# Mutating an antibody against a cupin domain protein

Our starting design is an antibody Fv, with a heavy chain (HC) and a light chain (LC), aimed at a cupin domain-containing protein. All structures here are computer models, and binding effects come from evaluating those models rather than from measurements.

Target: MKKINEQDLIKKLKAEGFKDVGVYPILPQDFGEHTHEEHTIHIILTGKLIVTDKKGTQKLNPGDRVEFPAGTTHRARGGAKKGSMIIGVKK

Starting design: VH: QVQLVESGGGVVKPGGSLRVSCVVSGFTFRDYVNHWVRQAPGKGLEWVSSILDDGERINYAESVKGRFTISRDNAKNSLYLQMNSLRAEDTAVYYCAREGPIFMPLPRGSPWGQGTLVTVSS VL: QAVVTQPPSVSGAPGQRVIISCTGSGSDDEIGNSVHWYQQLPGTAPKLLIYGLYNRASGVPDRFSGSKSGTSASLAITGLQAEDEADYYCQSFELITPLVFGGGTKLTVL

This is the structural model for those sequences.
Amino acid sequence: MKKINEQDLIKKLKAEGFKDVGVYPILPQDFGEHTHEEHTIHIILTGKLIVTDKKGTQKLNPGDRVEFPAGTTHRARGGAKKGSMIIGVKK
Amino acid sequence: QVQLVESGGGVVKPGGSLRVSCVVSGFTFRDYVNHWVRQAPGKGLEWVSSILDDGERINYAESVKGRFTISRDNAKNSLYLQMNSLRAEDTAVYYCAREGPIFMPLPRGSPWGQGTLVTVSS
Amino acid sequence: QAVVTQPPSVSGAPGQRVIISCTGSGSDDEIGNSVHWYQQLPGTAPKLLIYGLYNRASGVPDRFSGSKSGTSASLAITGLQAEDEADYYCQSFELITPLVFGGGTKLTVL
Repeated sequence: MKKINEQDLIKKLKAEGFKDVGVYPILPQDFGEHTHEEHTIHIILTGKLIVTDKKGTQKLNPGDRVEFPAGTTHRARGGAKKGSMIIGVKK
Repeated sequence: QVQLVESGGGVVKPGGSLRVSCVVSGFTFRDYVNHWVRQAPGKGLEWVSSILDDGERINYAESVKGRFTISRDNAKNSLYLQMNSLRAEDTAVYYCAREGPIFMPLPRGSPWGQGTLVTVSS
Repeated sequence: QAVVTQPPSVSGAPGQRVIISCTGSGSDDEIGNSVHWYQQLPGTAPKLLIYGLYNRASGVPDRFSGSKSGTSASLAITGLQAEDEADYYCQSFELITPLVFGGGTKLTVL
């Protein structure tokens, strides 16, 4: 993965139309199942995020990107160590 | 318009009990993590308790464990804090606050309520 | 136990820039992962200013901004005005628990 400055990535996501783009922790725990009305993007900065939806389970590492369309149900958990990710939303 | 309104504060003697409530309107309550945060007179903000959207994952500050119980009623858009065995140091304004759905930014910021005063005094 | 530290007070003249820091401590404090900032005017409830390190809440002027460097987050206020005189709190953002508040910073406008 090329060097990616956190601020540059935030700018890029805002240029792609995502709003409320911020940095959030990935705690080493199970966050459970949720559904939300907004289209979201998650980009892993450090650690791991494990996501399960009706299509299966994805393990996301630093640099990986996942988008959840509005109304999508998914389950998420962190890896063994605390990490961080960028989250943004679209309508 | 989103509103959070706390109520149920009052004066109570040490060892007494009180229940404070927060009614939320203008959005879908069940999707949000909710918190109680308090502020003693002239002091800073202190987190008290949180309850997740599932109503089952609950956490308390060490200073209130075993004495306070948080709960939610999604049908009534309400958050509750049952406070038992009250002490003078529990005297504070109690605010309800929310956090966005898990794995979501706050939708354009989240308001706090105006608070309800609990005074524990002999 | 996690702690975030703020200076107890800062001051500035009208039109100047002030910075309020929020620094993590303890065994595992990546404070820069996520921070909210609150303004509390005397006698009022706290008002969210900045969430997720960088985002201004609705109605917050552009002269308020958030940033991070290393293990610290910062709130910058430019073009300082008399109505900015207030207490400012940082809060470590956590999805589940616990919320950790700084001790607050009293801003005085000279």

Residues are numbered sequentially along each chain, not by an antibody scheme. The third HC loop lies against the target's strands, with HC F103 in a pocket formed by target F31, H34, H42, L49, A76 and M85. The LC follows target D20 to P25 and reaches a helix, where LC K68 forms a salt bridge with target E6. Each new design is compared with the parent, the best design so far.

## LC Y51K

LC Y51 packs against target D20 and hydrogen-bonds to it. Would a positive charge suit that acidic neighbor?

The design ranks about level, so the parent stays. Lysine touches D20 but forms neither a hydrogen bond nor a salt bridge, suggesting that the original bond contributes little.

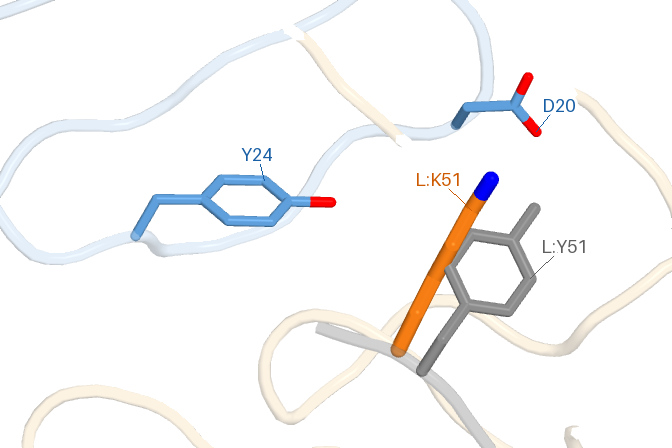
LC Y51K near target D20 and Y24, with the old side chain gray, the new one orange and target residues blue. Only one of the repeated predictions is pictured each time, with dashes for its possible hydrogen bonds; the text follows the consensus of the predictions, so the two can differ.

## HC P105M + LC E30A

HC P105 rests on target D20, Y24, I87 and V89, while LC E30 grazes target K82. What do methionine and alanine do here?

The prediction hardly moves, and neither is kept. Methionine only brushes Y24, and alanine makes no lasting contact. HC P107 now meets target Y24 and LC I96 meets target L27, perhaps compensating.

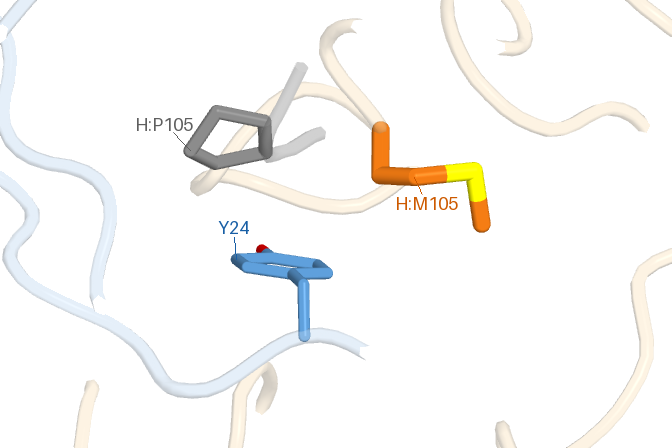
HC P105M near target Y24, with the old binder overlaid on the new pose.

## HC R57S + HC F103P

HC R57 hydrogen-bonds to the backbone of target D30 and F31, and HC F103 fills the pocket. How do two smaller residues fare?

They rank worse and are dropped. The model cannot place this binder reliably, so new contacts are unknown. An emptied pocket is a plausible cause, but so are the lost hydrogen bonds.

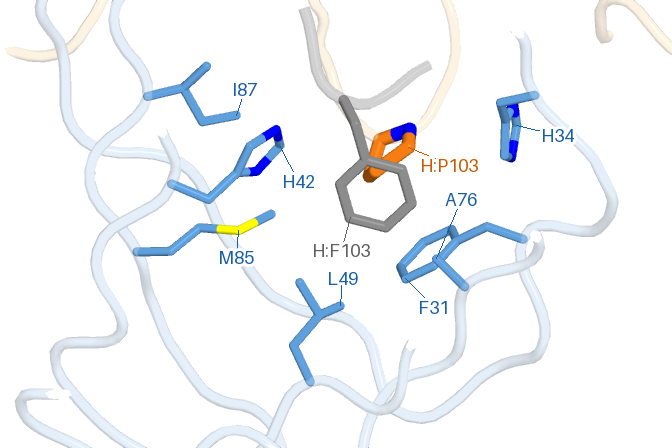
HC F103P with target F31, H34, H42, L49, A76, M85 and I87.

## HC P107L + LC Y51N

HC P107 has no stable target contact, and LC Y51 bonds to target D20. Does swapping both change anything?

The ranking is essentially unchanged, and the parent stands. Leucine packs against target Y24, I87 and V89, and asparagine hydrogen-bonds to Y24. These gains may be offset elsewhere, as LC N55 loses its bond to target V21.

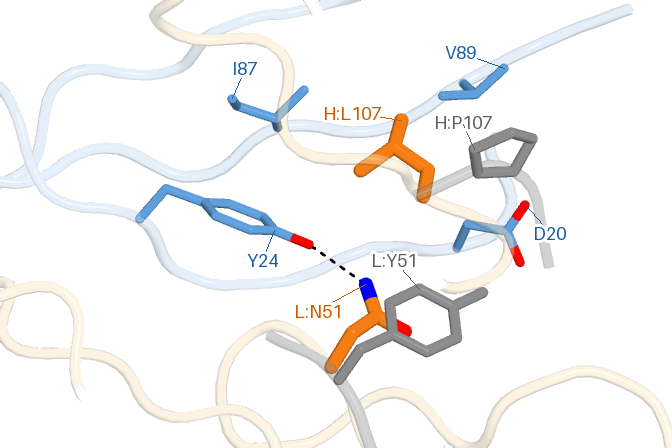
HC P107L and LC Y51N among target D20, Y24, I87 and V89.

## LC N33L + LC N55S

LC N33 skims target V23, Y24, K82 and S84. LC N55 touches target D20 and bonds to the backbone of V21. What follows from replacing both asparagines?

The modelled interface improves, making this the new parent. Leucine has no steady contact, serine keeps the V21 bond, and LC G52 gains a backbone-to-backbone hydrogen bond with target V23. The smaller serine may let the loop settle against the strand, though either mutation could be responsible.

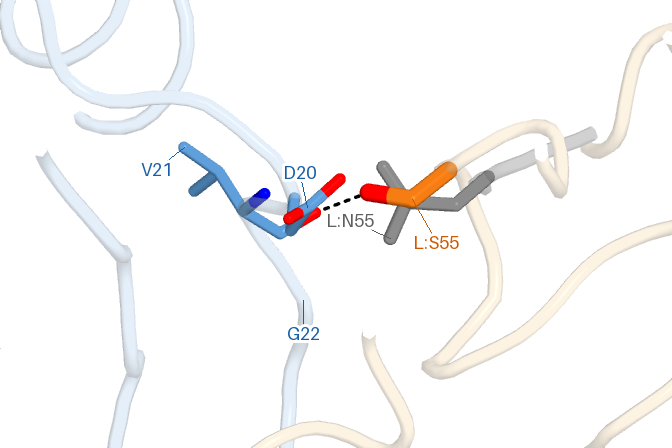
LC N55S beside target D20, V21 and G22.

## LC Y54L + LC F93D

LC Y54 hydrogen-bonds to target E6 and packs against Q7, I10 and V23. LC F93 lies on target Y24 and P25. What happens with leucine and aspartate instead?

The design comes out far behind in the prediction, with no dependable pose, and is discarded. Leucine cannot supply tyrosine's hydrogen bond, and aspartate would put charge against largely nonpolar rings. Either could explain the drop.

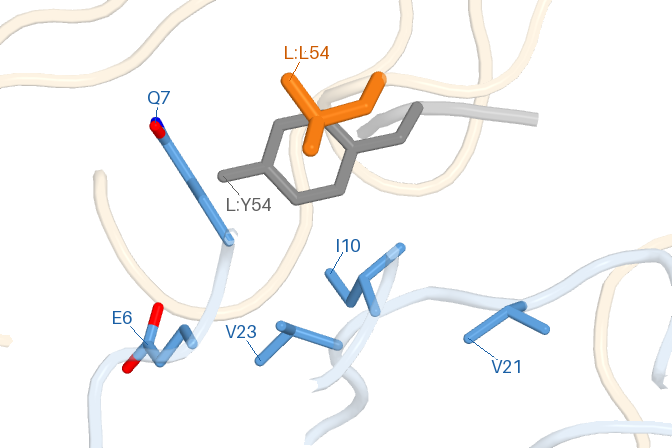
LC Y54L with target E6, Q7, I10, V21 and V23.

## LC L53I

LC L53 sits against target V23. Does the branching of its side chain matter?

The two designs rank alike, so leucine stays. Isoleucine also packs against V23, which seems to accept either aliphatic shape.

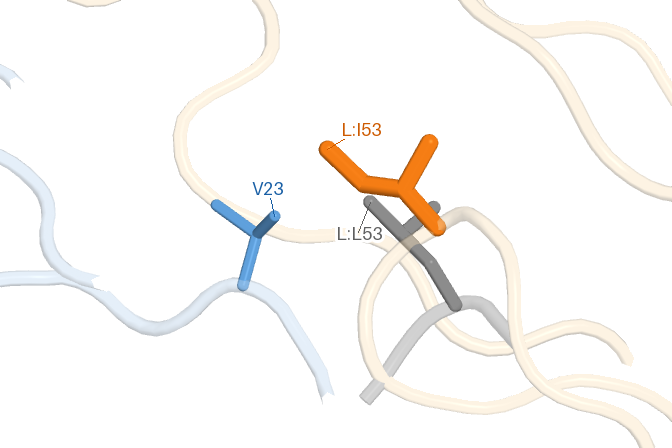
LC L53I next to target V23.

## HC I102F + LC P98K

HC I102 touches only target F31 in this parent, and LC P98 has no steady contact. What do an aromatic ring and a lysine bring?

The pair is expected to enhance affinity, and both are carried forward. Phenylalanine reaches target F31, L49, A76 and M85, while lysine makes no lasting contact. LC I96 also gains a backbone hydrogen bond to target Q29. Filling the hydrophobic pocket is the likeliest explanation, although the mutations are not tested separately.

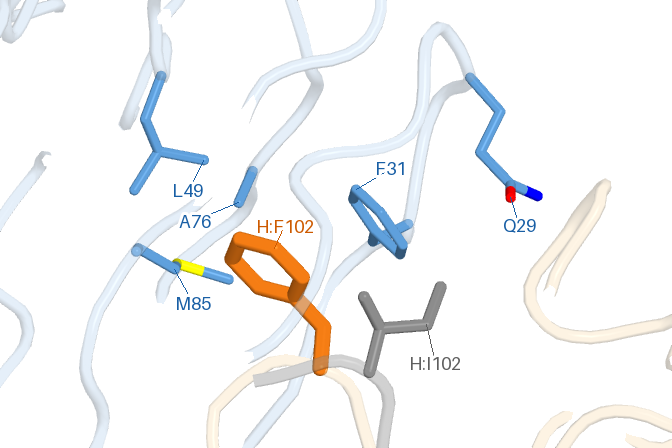
HC I102F with target Q29, F31, L49, A76 and M85.

## HC D53Q

HC D53 hydrogen-bonds to target H34. How does a longer, neutral side chain compare?

It ranks better and joins the parent. Glutamine bonds to the backbone of target F31 and E33, and HC R108 gains a salt bridge with target E38. The amide can donate hydrogen bonds, and shedding a negative charge probably helps near target E33.

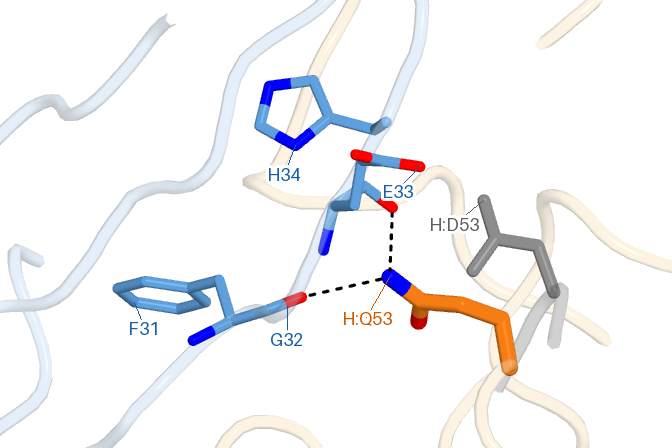
HC D53Q alongside target F31, G32, E33 and H34.

## HC M104T

HC M104 now packs against target H36. What does a short, polar threonine do there?

It comes out ahead in the prediction and is retained. Threonine only grazes target H36, T40 and H42, so the contacts do not explain the gain. A compact residue may simply fit the loop more easily.

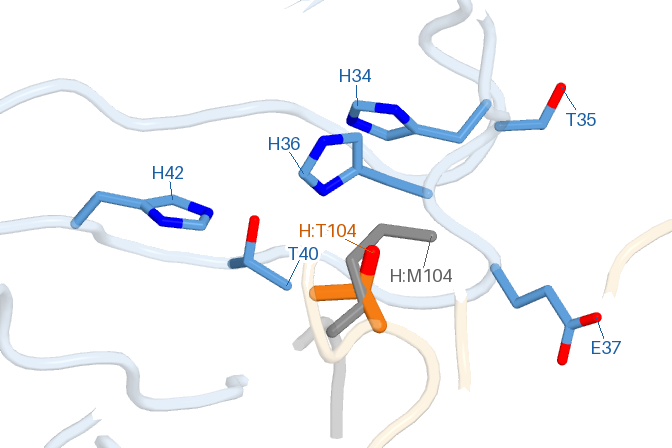
HC M104T near target H34, T35, H36, E37, T40 and H42.

## HC D31N + HC P107F

HC D31 sits close to the similarly charged target E37, and HC P107 has no steady contact. Does it matter if one loses its charge and the other turns aromatic?

The prediction is much the same, and the parent remains. Asparagine touches target T35 and bonds to its backbone, while phenylalanine finds no stable partner. The repulsion may be weak to begin with.

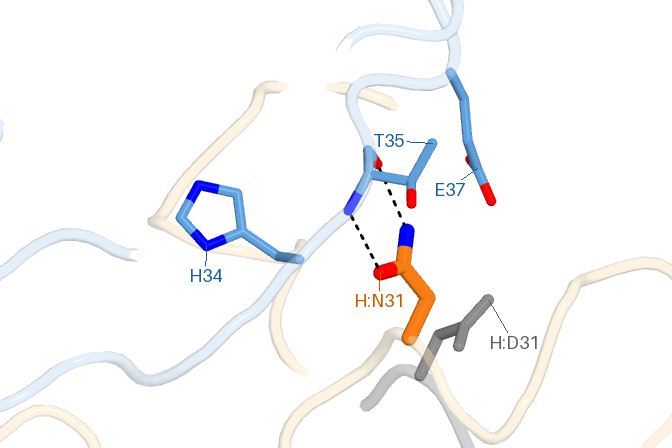
HC D31N near target H34, T35 and E37.

## HC P105G + HC P107F

HC P105 now rests on target E37, while HC P107 still lacks a partner. How does the loop respond to exchanging both prolines?

The modelled interface deteriorates, and the pair is set aside. Glycine makes only glancing contact with target E38, T40 and V89, though phenylalanine reaches target Y24. The loop may become too flexible.

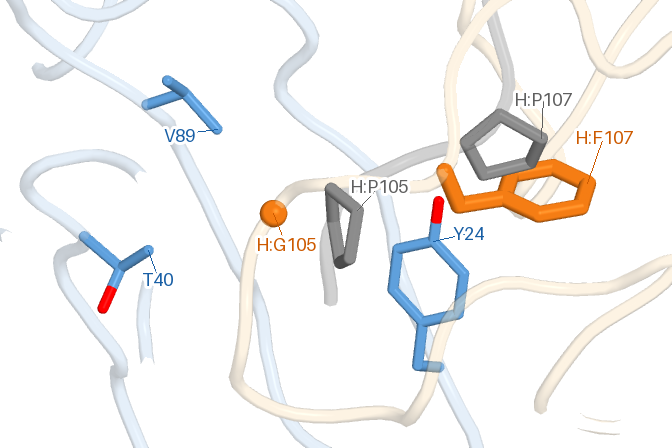
HC P105G and HC P107F near target Y24, T40 and V89, with the old binder overlaid on the new pose.

## HC P105G

What if glycine alone replaces HC P105, the proline against target E37?

This design also ranks worse and is dropped. Glycine just brushes target Y24, and HC P101 loses contact with target H34. Since methionine was tolerated in an earlier pair, the likely problem is glycine's flexibility or missing side chain, rather than a strict need for proline.

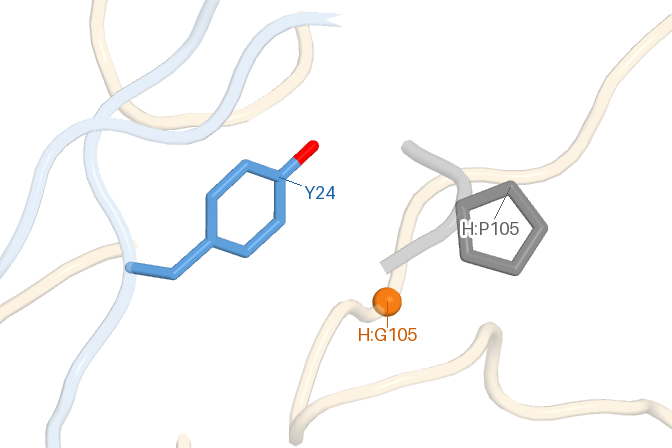
HC P105G near target Y24, with the old binder overlaid on the new pose.

## LC L53F + LC S55Q

LC L53 contacts target V23, and LC S55 bonds to the backbone of target D20 and V21. What is the effect of enlarging both?

The design falls far behind in the prediction, leaving the parent in place. Phenylalanine still meets V23, but glutamine touches D20 without the backbone bonds. Losing those bonds may be costly, and the added bulk of either residue could crowd the strand.

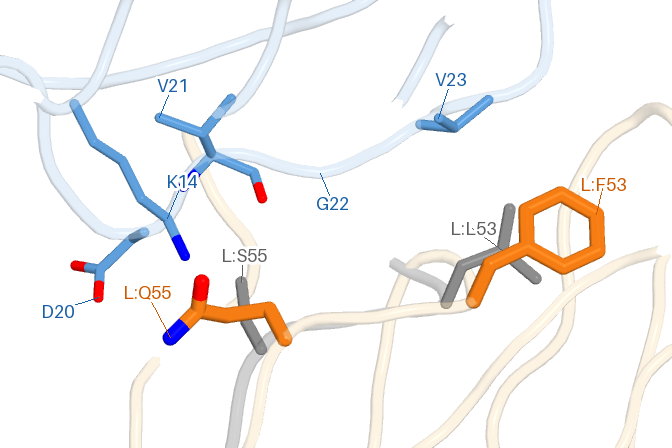
LC L53F and LC S55Q with target K14, D20, V21, G22 and V23.

## HC R108K + LC L53N

HC R108 forms salt bridges with target D20 and E38, and LC L53 packs against target V23. How do lysine and asparagine compare?

Together they are expected to reduce affinity, so neither is kept. Lysine holds no steady contact, and asparagine scarcely reaches V23. Arginine's broader charged group may be needed to span both acids, but weaker hydrophobic packing could also be the cause.

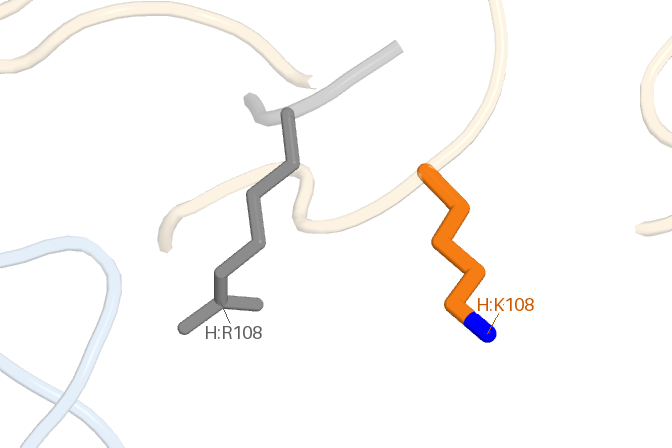
HC R108K, with the old binder overlaid on the new pose and no target residue close enough to draw.

## What this target wants

The best design carries HC D53Q + I102F + M104T and LC N33L + N55S + P98K. It ranks far better than the start, and its modelled interface is a confident one.

Final design: VH: QVQLVESGGGVVKPGGSLRVSCVVSGFTFRDYVNHWVRQAPGKGLEWVSSILQDGERINYAESVKGRFTISRDNAKNSLYLQMNSLRAEDTAVYYCAREGPFFTPLPRGSPWGQGTLVTVSS VL: QAVVTQPPSVSGAPGQRVIISCTGSGSDDEIGLSVHWYQQLPGTAPKLLIYGLYSRASGVPDRFSGSKSGTSASLAITGLQAEDEADYYCQSFELITKLVFGGGTKLTVL

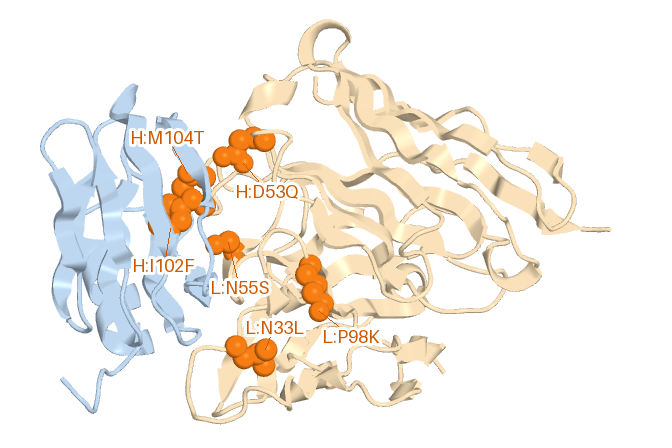
The final complex, with the target pale blue, the binder pale orange and side chains that differ from the start as orange spheres.

The predictions favor an aromatic ring in the target pocket of F31, H34, H42, L49, A76 and M85. HC F102 ends up there, with HC F103 shifted onto target Y24, P25, L27 and F31. Nearby, they favor compact threonine at HC 104, glutamine at HC 53 for backbone hydrogen bonds, and arginine at HC 108 between target D20 and E38.

Along target D20 to V23, the preferred arrangement is a small hydrogen-bonding residue at LC 55, backbone pairing through LC G52, and leucine or isoleucine at LC 53. LC Y54 and K68 hold the target helix, while LC F93 covers target P25 and L27.

The clearest thing to avoid is glycine at HC 105. Evidence from paired mutations also argues against enlarging LC 53 and 55, giving up the arginines at HC 57 and 108, or removing the rings at HC 103, LC 54 and LC 93.